# Side-chain requirements of a minibinder against 2-hydroxychromene-2-carboxylate isomerase

The target was 2-hydroxychromene-2-carboxylate isomerase from Burkholderiales: MSGSLDFFYYFGSTYTYLSVMRIEQFEASTGITVKWRPFHVGAVLTEHPFLGKDAKTRYMWRDIERRAARHGLDWNGIPPYPIDRSTLPGRIAVLAEADGWGADFTKAAYRAWFLQHQDIWEPAILHDLLQDLGQNAAAIIAGADAQDARQAFIANTEMAKQAGVIGAPSFVWNGEVFWGDDRMEEAFEWAQSHGAMPTQDPLLLGSTGRQGDLRMPAA

The starting design was a 92-residue minibinder: GDEVTIEQDENSAVARAGDVSVRVTADPASGTATVEIEAPDVDPETVEKLREYAERFVEAVLKAAGSNPAVREYRPADLAEFILDMLQYMSR

Backbone model:
């Protein structure tokens, strides 16, 4: 059975910038289709990974800067953080993904946040981003408040929980979970090696991974 | 699911869905916040952990908003709804 690689991400996740800007090159080179799944990372966290941890946060920003340079990605200094305070960008992204431009919206939002230091949780900023993408911004923002968009966002969050996602960004293929931008290439390699084989026992996957390594999750 | 309702005034907001409610009271000038949660079907220790997490999170957002000219408006209602949404997933 051919499937898609589920890319679970959260607007507000910092390392997710690296994945958002890189994932499509792996989609193109491997032929593995990516499904963009914004979700509410708060549903899988018990504490914020960086809040109140000044040294860890300074390390995170320097690490992201180094990684951006390594991957040839733009970097324009530390963006405003933390300022995520609503699920509106994620609900818009669900609508965009249903219409085939979820990647375009997500990249535009992350460029605005990381490179232009804009507040992408402000509806007026999202309005401008949507207009620049050629969309009917007012209609889409109003549609993001409707129950259909809310339920689709909830469904992604439930899928993340059921899959065992523990942070953002995460990549899931047939029940196998890869957590962190530094696991993205491994996720695509896994999908290529397991493309037609349904996975029924996620616990066997844990016996092949590294345990105890601390990741720097973005959310 | 239950319909979400929001009631707000100048510095506070309450988001409700069914028996669950979240109140955020915030002062952007001082960067302080109080979060109150009513979730009768959720274990009280879990509610208290979430309340503490939500309160620290709101205070971090207020601090970042106060020091960042990119943030033009801060709405306690957005945060109350954001936290309520998180609790809805946990109560399922």
């Amino acid at each position: 059975m051919s499937g898609s690689l589920d890319f679970f991400y959260y607007f507000g996740s910092t390392y997710t910038y690296l994945s958002v800007m890189r994932i499509e090159q792996f989609e193109a080179s491997t032929g593995i289709t990516v499904k963009w799944r914004p979700f509410h990372v708060g549903a899988v966290l018990t504490e914020h990974p960086f809040l109140g941890k000044d040294a860890k946060t300074r390390y995170m920003w320097r690490d992201i800067e180094r990684r951006a340079a390594r991957h040839g990605l733009d970097w324009n200094g530390i963006p405003p953080y933390p300022i995520d305070r609503s699920t509106l960008p994620g609900r818009i992204a669900v609508l965009a993904e249903a219409d085939g431009w979820g990647a375009d919206f997500t990249k535009a939002a992350y460029r605005a946040w990381f490179l232009q230091h804009q507040d992408i949780w402000e509806p007026a900023i999202l309005h401008d981003l949507l207009q620049d993408l050629g969309q009917n911004a007012a209609a889409i923002i109003a549609g993001a408040d409707a129950q259909d968009a809310r339920q689709a966002f909830i469904a992604n969050t439930e899928m993340a929980k059921q899959a065992g996602v523990i942070g953002a960004p995460s990549f899931v293929w047939n029940g196998e979970v890869f957590w962190g931008d530094d696991r993205m290439e491994e996720a695509f390699e896994w999908a290529q090696s397991h493309g037609a084989m349904p996975t029924q026992d996620p616990l066997l996957l844990g016996s092949t991974g590294r345990q105890g390594d601390l990741r720097m999750p973005a959310a | 699911g239950d319909e979400v309702t929001i009631e707000q005034d100048e510095n506070s907001a309450v988001a409700r869905a069914g028996d669950v409610s979240v109140r955020v009271t915030a002062d952007p000038a001082s960067g302080t916040a109080t979060v109150e949660i009513e979730a009768p079907d959720v274990d009280p220790e879990t509610v208290e952990k979430l309340r503490e997490y939500a309160e620290r999170f709101v205070e971090a957002v207020l601090k970042a908003a106060g020091s960042n000219p990119a943030v033009r408006e801060y709405r306690p209602a957005d945060l109350a709804e954001f936290i309520l949404d998180m609790l809805q997933y946990m109560s399922r």

The site comprised target loops around His40–Leu51 and Pro80–Ser86, flanked by Glu122 and a helix bearing Arg150, Ile154 and Glu158. The binder met it with two helices and the loop between them. Every structure and binding outcome described here was computed rather than measured.

Each swap was made in the binder, on the best sequence so far, termed the working design.

## 1. Asp78→Glu

Asp78, in the binder's second helix, rested against target Ser86. The binder with Asp78→Glu was predicted to bind about as avidly as the starting design, and the swap was not kept. Glutamate only grazed target Arg85 and Ser86, suggesting that extra reach with the same charge added little.

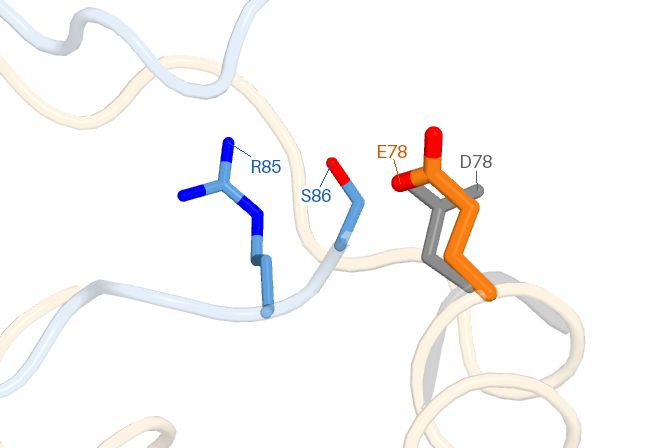
Asp78→Glu near target Arg85 and Ser86, with the old side chain gray, the new one orange and target residues blue. Dashes in these pictures mark polar contacts in a single prediction; some don't hold up in repeat predictions, and the text doesn't count them.

## 2. Glu73→Val

Glu73, in the connecting loop, made a backbone hydrogen bond to target Arg85 and lay near the like charge of target Glu122. Following Glu73→Val, modelled binding was about as strong as before, so glutamate stayed. Valine made no lasting target contact; relief of repulsion may have offset the lost bond.

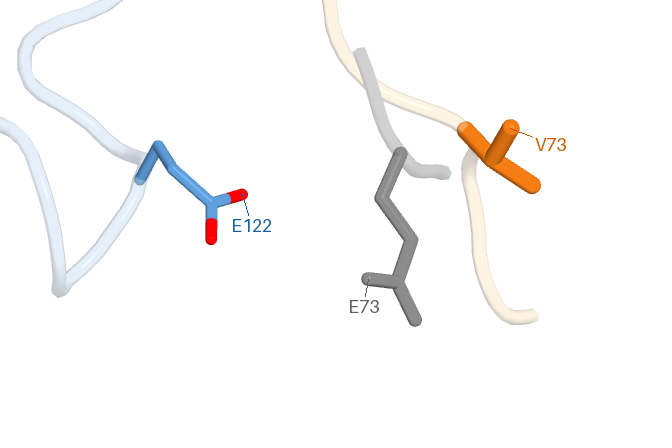
Glu73→Val beside target Glu122.

## 3. Val61→Gln

Val61, in the first helix, packed against target Ile83 and Arg85. Val61→Gln was expected to leave binding essentially unchanged and was set aside. Glutamine still touched target Ile83 and hydrogen-bonded to the backbone of target Pro82 and Asp84, perhaps just repaying the cost of removing its amide from water.

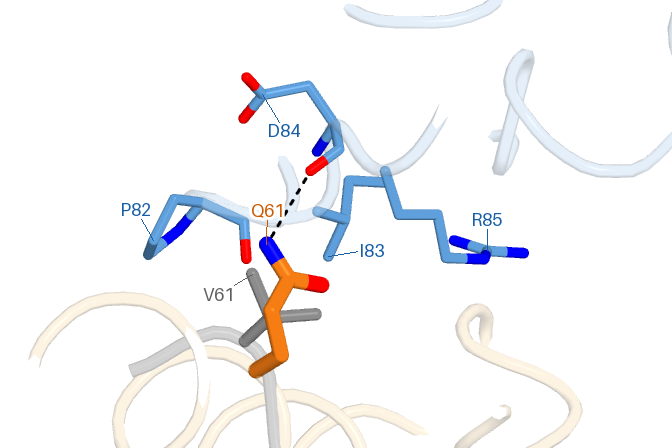
Val61→Gln with target residues Pro82 to Arg85.

## 4. Ala64→Val

Ala64, a turn further along, touched target Pro82. The design with Ala64→Val was predicted to bind about as avidly as the working design and was not adopted. Valine met target Tyr81 and Ile83 instead, and binder Asp85 gained a hydrogen bond to target Thr87, but binder Val61 left target Arg85. The added bulk apparently just redistributed contacts.

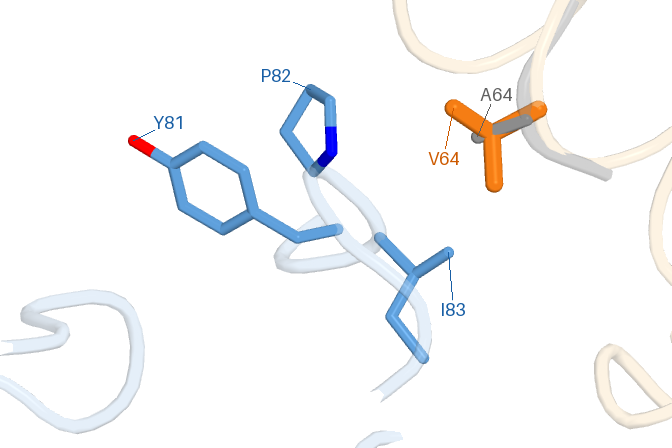
Ala64→Val with target Tyr81, Pro82 and Ile83.

## 5. Leu79→Tyr

Leu79, in the second helix, lay against target Arg85. Following Leu79→Tyr, computed binding was much as before, and leucine remained. Tyrosine packed on the same arginine, which gained a salt bridge to binder Asp78 but lost contact with binder Val61. These changes may have roughly cancelled.

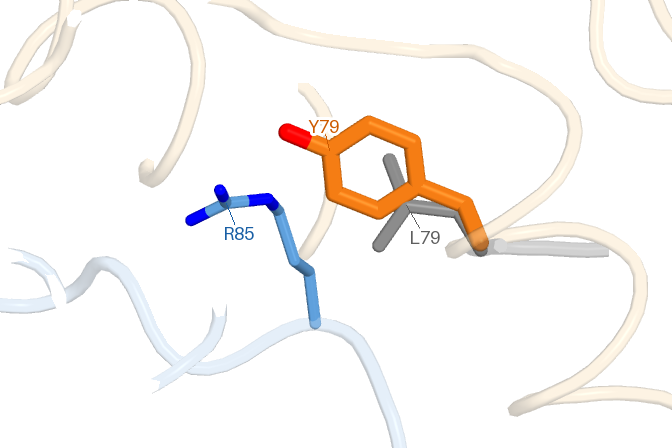
Leu79→Tyr beside target Arg85.

## 6. Arg72→His

Arg72, in the connecting loop, only brushed target Asp119. Arg72→His was expected to leave binding about where it was and was not retained. Histidine hydrogen-bonded to target Asp119 and touched target Glu122 and Ile125. Binder Val61 and Glu73, however, lost their contacts with target Arg85, plausibly offsetting the gain.

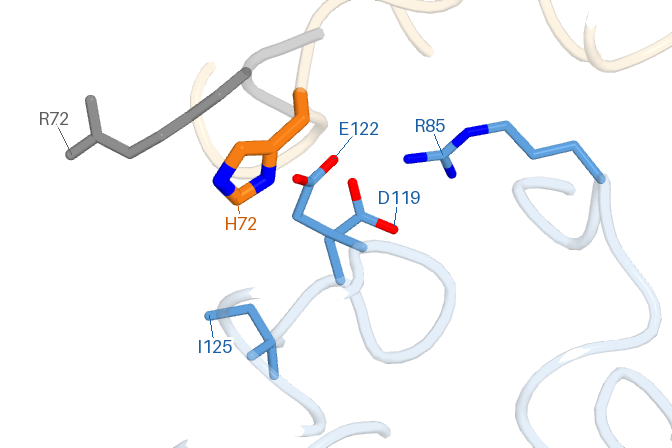
Arg72→His with target Arg85, Asp119, Glu122 and Ile125.

## 7. Val61→Glu

This swap again replaced the valine lying against target Ile83 and Arg85. The binder with Val61→Glu was predicted to bind far less avidly than the working design and was discarded. No reliable bound arrangement emerged. Since the similarly sized glutamine had been tolerated, negative charge was the likely cause, possibly through partial burial near target Asp84.

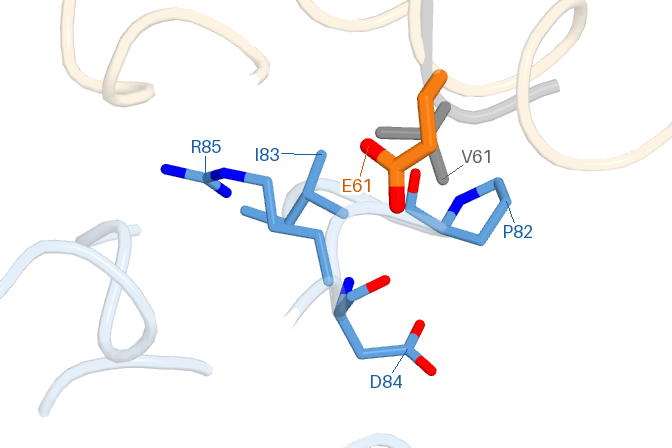
Val61→Glu laid onto the earlier design's pose, with target residues Pro82 to Arg85.

## 8. Tyr89→Leu

Tyr89, late in the second helix, touched target Ala43, Ile154 and Thr157 and made a backbone hydrogen bond to target Lys161. Following Tyr89→Leu, the binder was predicted to bind more strongly, and it became the working design. Leucine exchanged target Ala43 for His40 and preserved the other contacts. A compact aliphatic side chain probably fitted this patch more easily than a phenol ring.

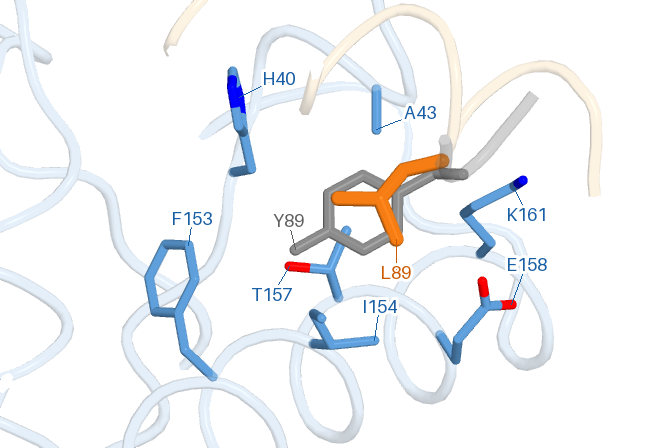
Tyr89→Leu with target His40, Ala43, Ile154, Thr157 and Lys161.

## 9. Tyr53→Arg

Tyr53, in the first helix, rested on target Glu47 and His48. Tyr53→Arg was expected to improve binding and was carried forward alongside Leu89. Arginine hydrogen-bonded to the backbone of target Gly42 and Leu45. Its long side chain ends in several hydrogen-bond donors, which likely suited the carbonyl oxygens of this stretch better than ring packing suited the neighbouring surface.

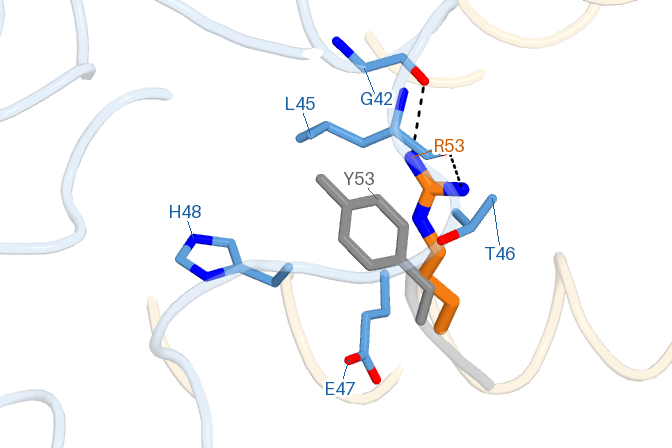
Tyr53→Arg with target Gly42 and Leu45 to His48.

## 10. Phe57→Tyr

Phe57, also in the first helix, contacted target His48 and Asp84. The design with Phe57→Tyr was predicted to bind less avidly than the working design and was not kept. Tyrosine stayed on target His48 and added hydrogen bonds to the side chain and backbone of target Asp84. These contacts did not explain the decline, although stripping water from polar groups can cost more than their new bonds return.

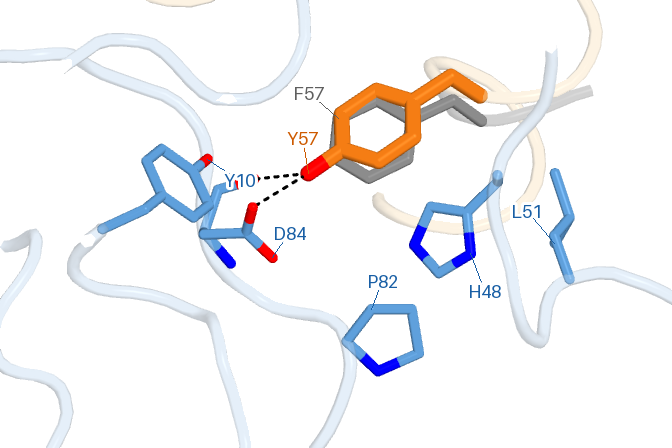
Phe57→Tyr with target Tyr10, His48, Leu51, Pro82 and Asp84.

## 11. Ala70→Asn + Leu79→Glu + Phe82→Trp

In the binder's loop, Ala70 lightly touched target His117 and Asp119. In its second helix, Leu79 lay on target Arg85, while Phe82 nestled among target Tyr10, His40, Arg85, Ser86 and Thr87. Following the three swaps, modelled binding was far weaker, and the design was dropped.

The binder shifted on the target. Asn70 skimmed target Ile78–Tyr81, Glu79 had no stable partner, and Trp82 touched target Tyr10, His40 and Gly42. Binder Phe57 and Val61 also lost their hold on target Ile83–Arg85. Tryptophan may have been too large for the phenylalanine's niche, but no design tested it alone.

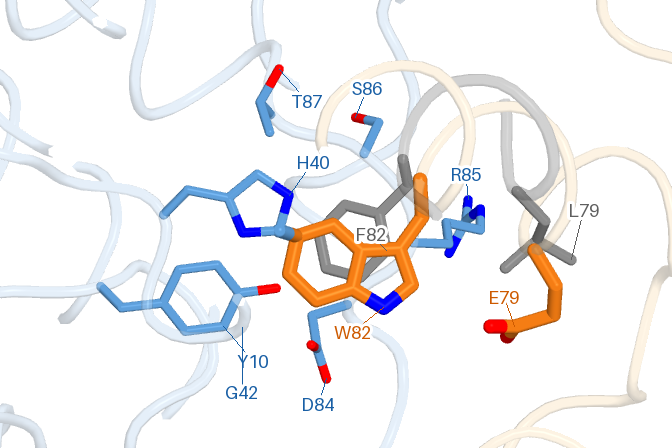
Phe82→Trp and Leu79→Glu with target Tyr10, His40, Gly42 and Asp84 to Thr87.

## 12. Phe57→Tyr + Leu79→Glu + Asp85→Pro

Binder Phe57 touched target His48 and Asp84, Leu79 touched target Arg85, and Asp85, in the second helix, scarcely reached target His40 and Thr87. Together, the swaps were expected to improve binding, and all three entered the working design.

Tyr57 again hydrogen-bonded to target Asp84, and Pro85 packed against target His40. Glu79 lay on target Arg85, their backbones joined by a hydrogen bond, while binder Asp78 formed a salt bridge with that arginine. Binder Val4 gained contact with target Arg150, although Phe82 lost target Thr87 and Leu89 lost target His40 and Lys161. Closer engagement of target Arg85 may have helped, but no single swap could be credited. Tyr57 had been unfavourable alone, so its effect either depended on context or was outweighed.

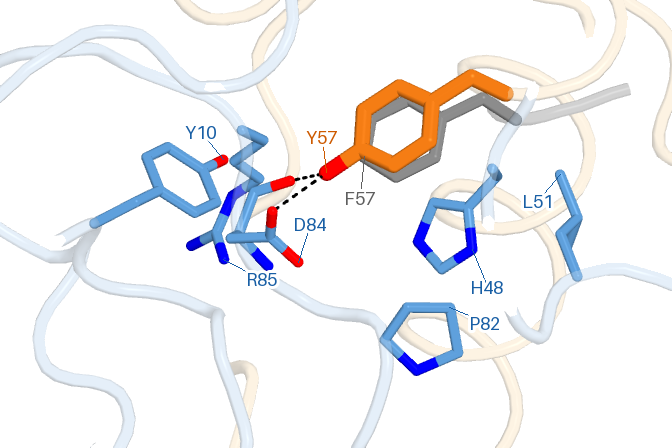
Phe57→Tyr with target Tyr10, His48, Asp84 and Arg85.

## 13. Met86→Gly

Met86, in the second helix, covered target His40, Gly42 and Ala43. The binder with Met86→Gly was predicted to bind far less avidly than the working design, so methionine stayed. Glycine hardly reached target Ala43, and bonds from binder Asp78 to target Arg85 and binder Arg92 to target Gln151 disappeared. Lost hydrophobic packing was the probable cause, perhaps compounded by a helix loosened by glycine next to proline.

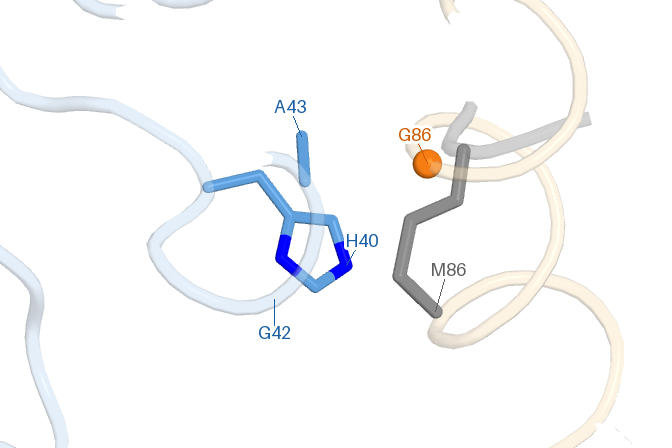
Met86→Gly with target His40, Gly42 and Ala43.

## 14. Ala64→Val

Ala64 still touched target Pro82 in the updated working design. Following Ala64→Val, computed binding was about as strong as before, and alanine was retained. Valine again met target Tyr81 and Ile83, while binder Asp78 lost its salt bridge and binder Arg92 its hydrogen bond. As earlier, local packing seemed to be traded for contacts elsewhere.

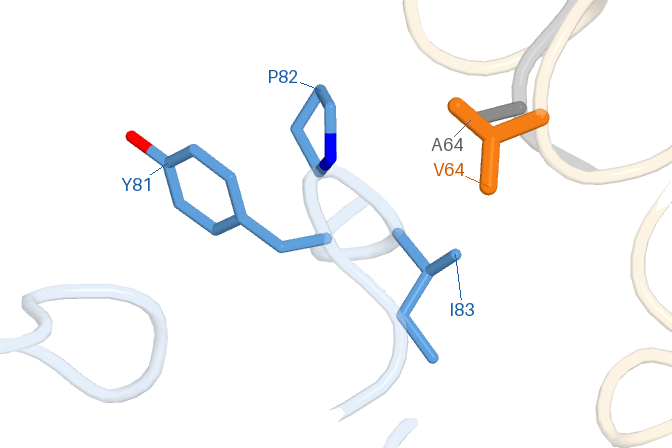
Ala64→Val beside target Tyr81, Pro82 and Ile83.

## 15. Arg75→Tyr

Arg75, in the connecting loop, formed a salt bridge with target Glu122. Arg75→Tyr was expected to weaken binding greatly and was rejected. The binder could not be placed on the target with confidence. Neutral tyrosine could not replace the charge pair, which may have anchored the loop.

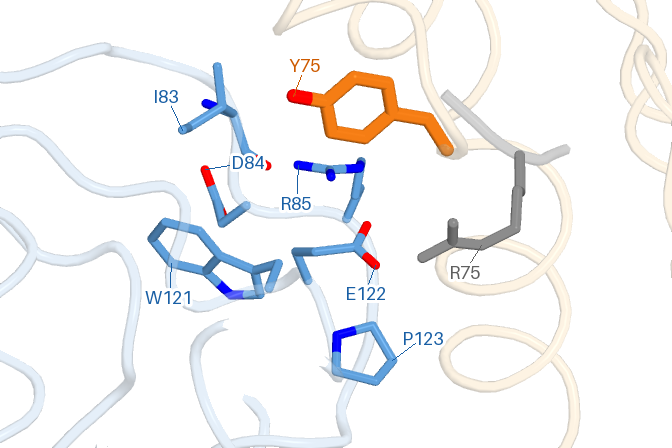
Arg75→Tyr laid onto the earlier design's pose, with target Arg85, Trp121, Glu122 and Pro123.

## The final design and the target's preferences

The best overall was design 12, carrying Tyr53→Arg + Phe57→Tyr + Leu79→Glu + Asp85→Pro + Tyr89→Leu. Its interface was modelled with confidence, and it was predicted to bind far better than the starting design.

Its sequence was: GDEVTIEQDENSAVARAGDVSVRVTADPASGTATVEIEAPDVDPETVEKLRERAERYVEAVLKAAGSNPAVREYRPADEAEFILPMLQLMSR

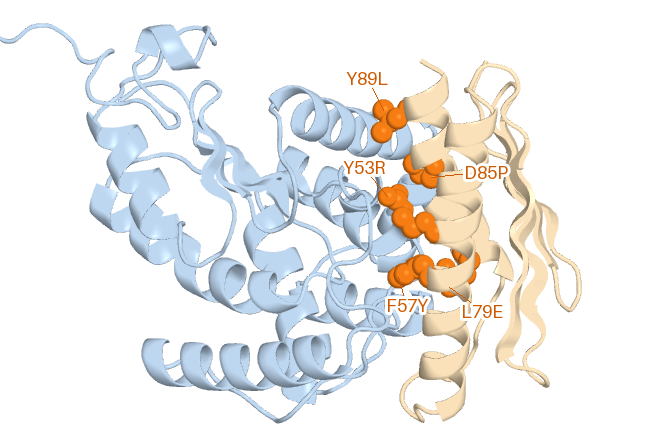
The final complex, with the target pale blue, the binder pale orange and side chains that differ from the start as orange spheres.

The predictions favoured a hydrophobic face on the binder's second helix: Phe82 against target Tyr10 and His40, Met86 over target Gly42 and Ala43, and a compact Leu89 against target Ile154 and Thr157. Around it they favoured arginine at binder position 53, donating hydrogen bonds to the target backbone, and at 75, pairing with target Glu122. Binder Tyr57, Glu79 and Pro85 were supported only as a set, in a design where Asp78 and Glu79 engaged target Arg85.

Binder positions 64, 72, 73 and 78 tolerated the swaps tried without predicted gain, and position 61 accepted either valine or neutral glutamine. The predictions argued against a negative charge at 61, removal of the side chain at 86, loss of the salt bridge at 75, tyrosine at 57 on its own and, less certainly, a larger ring at 82.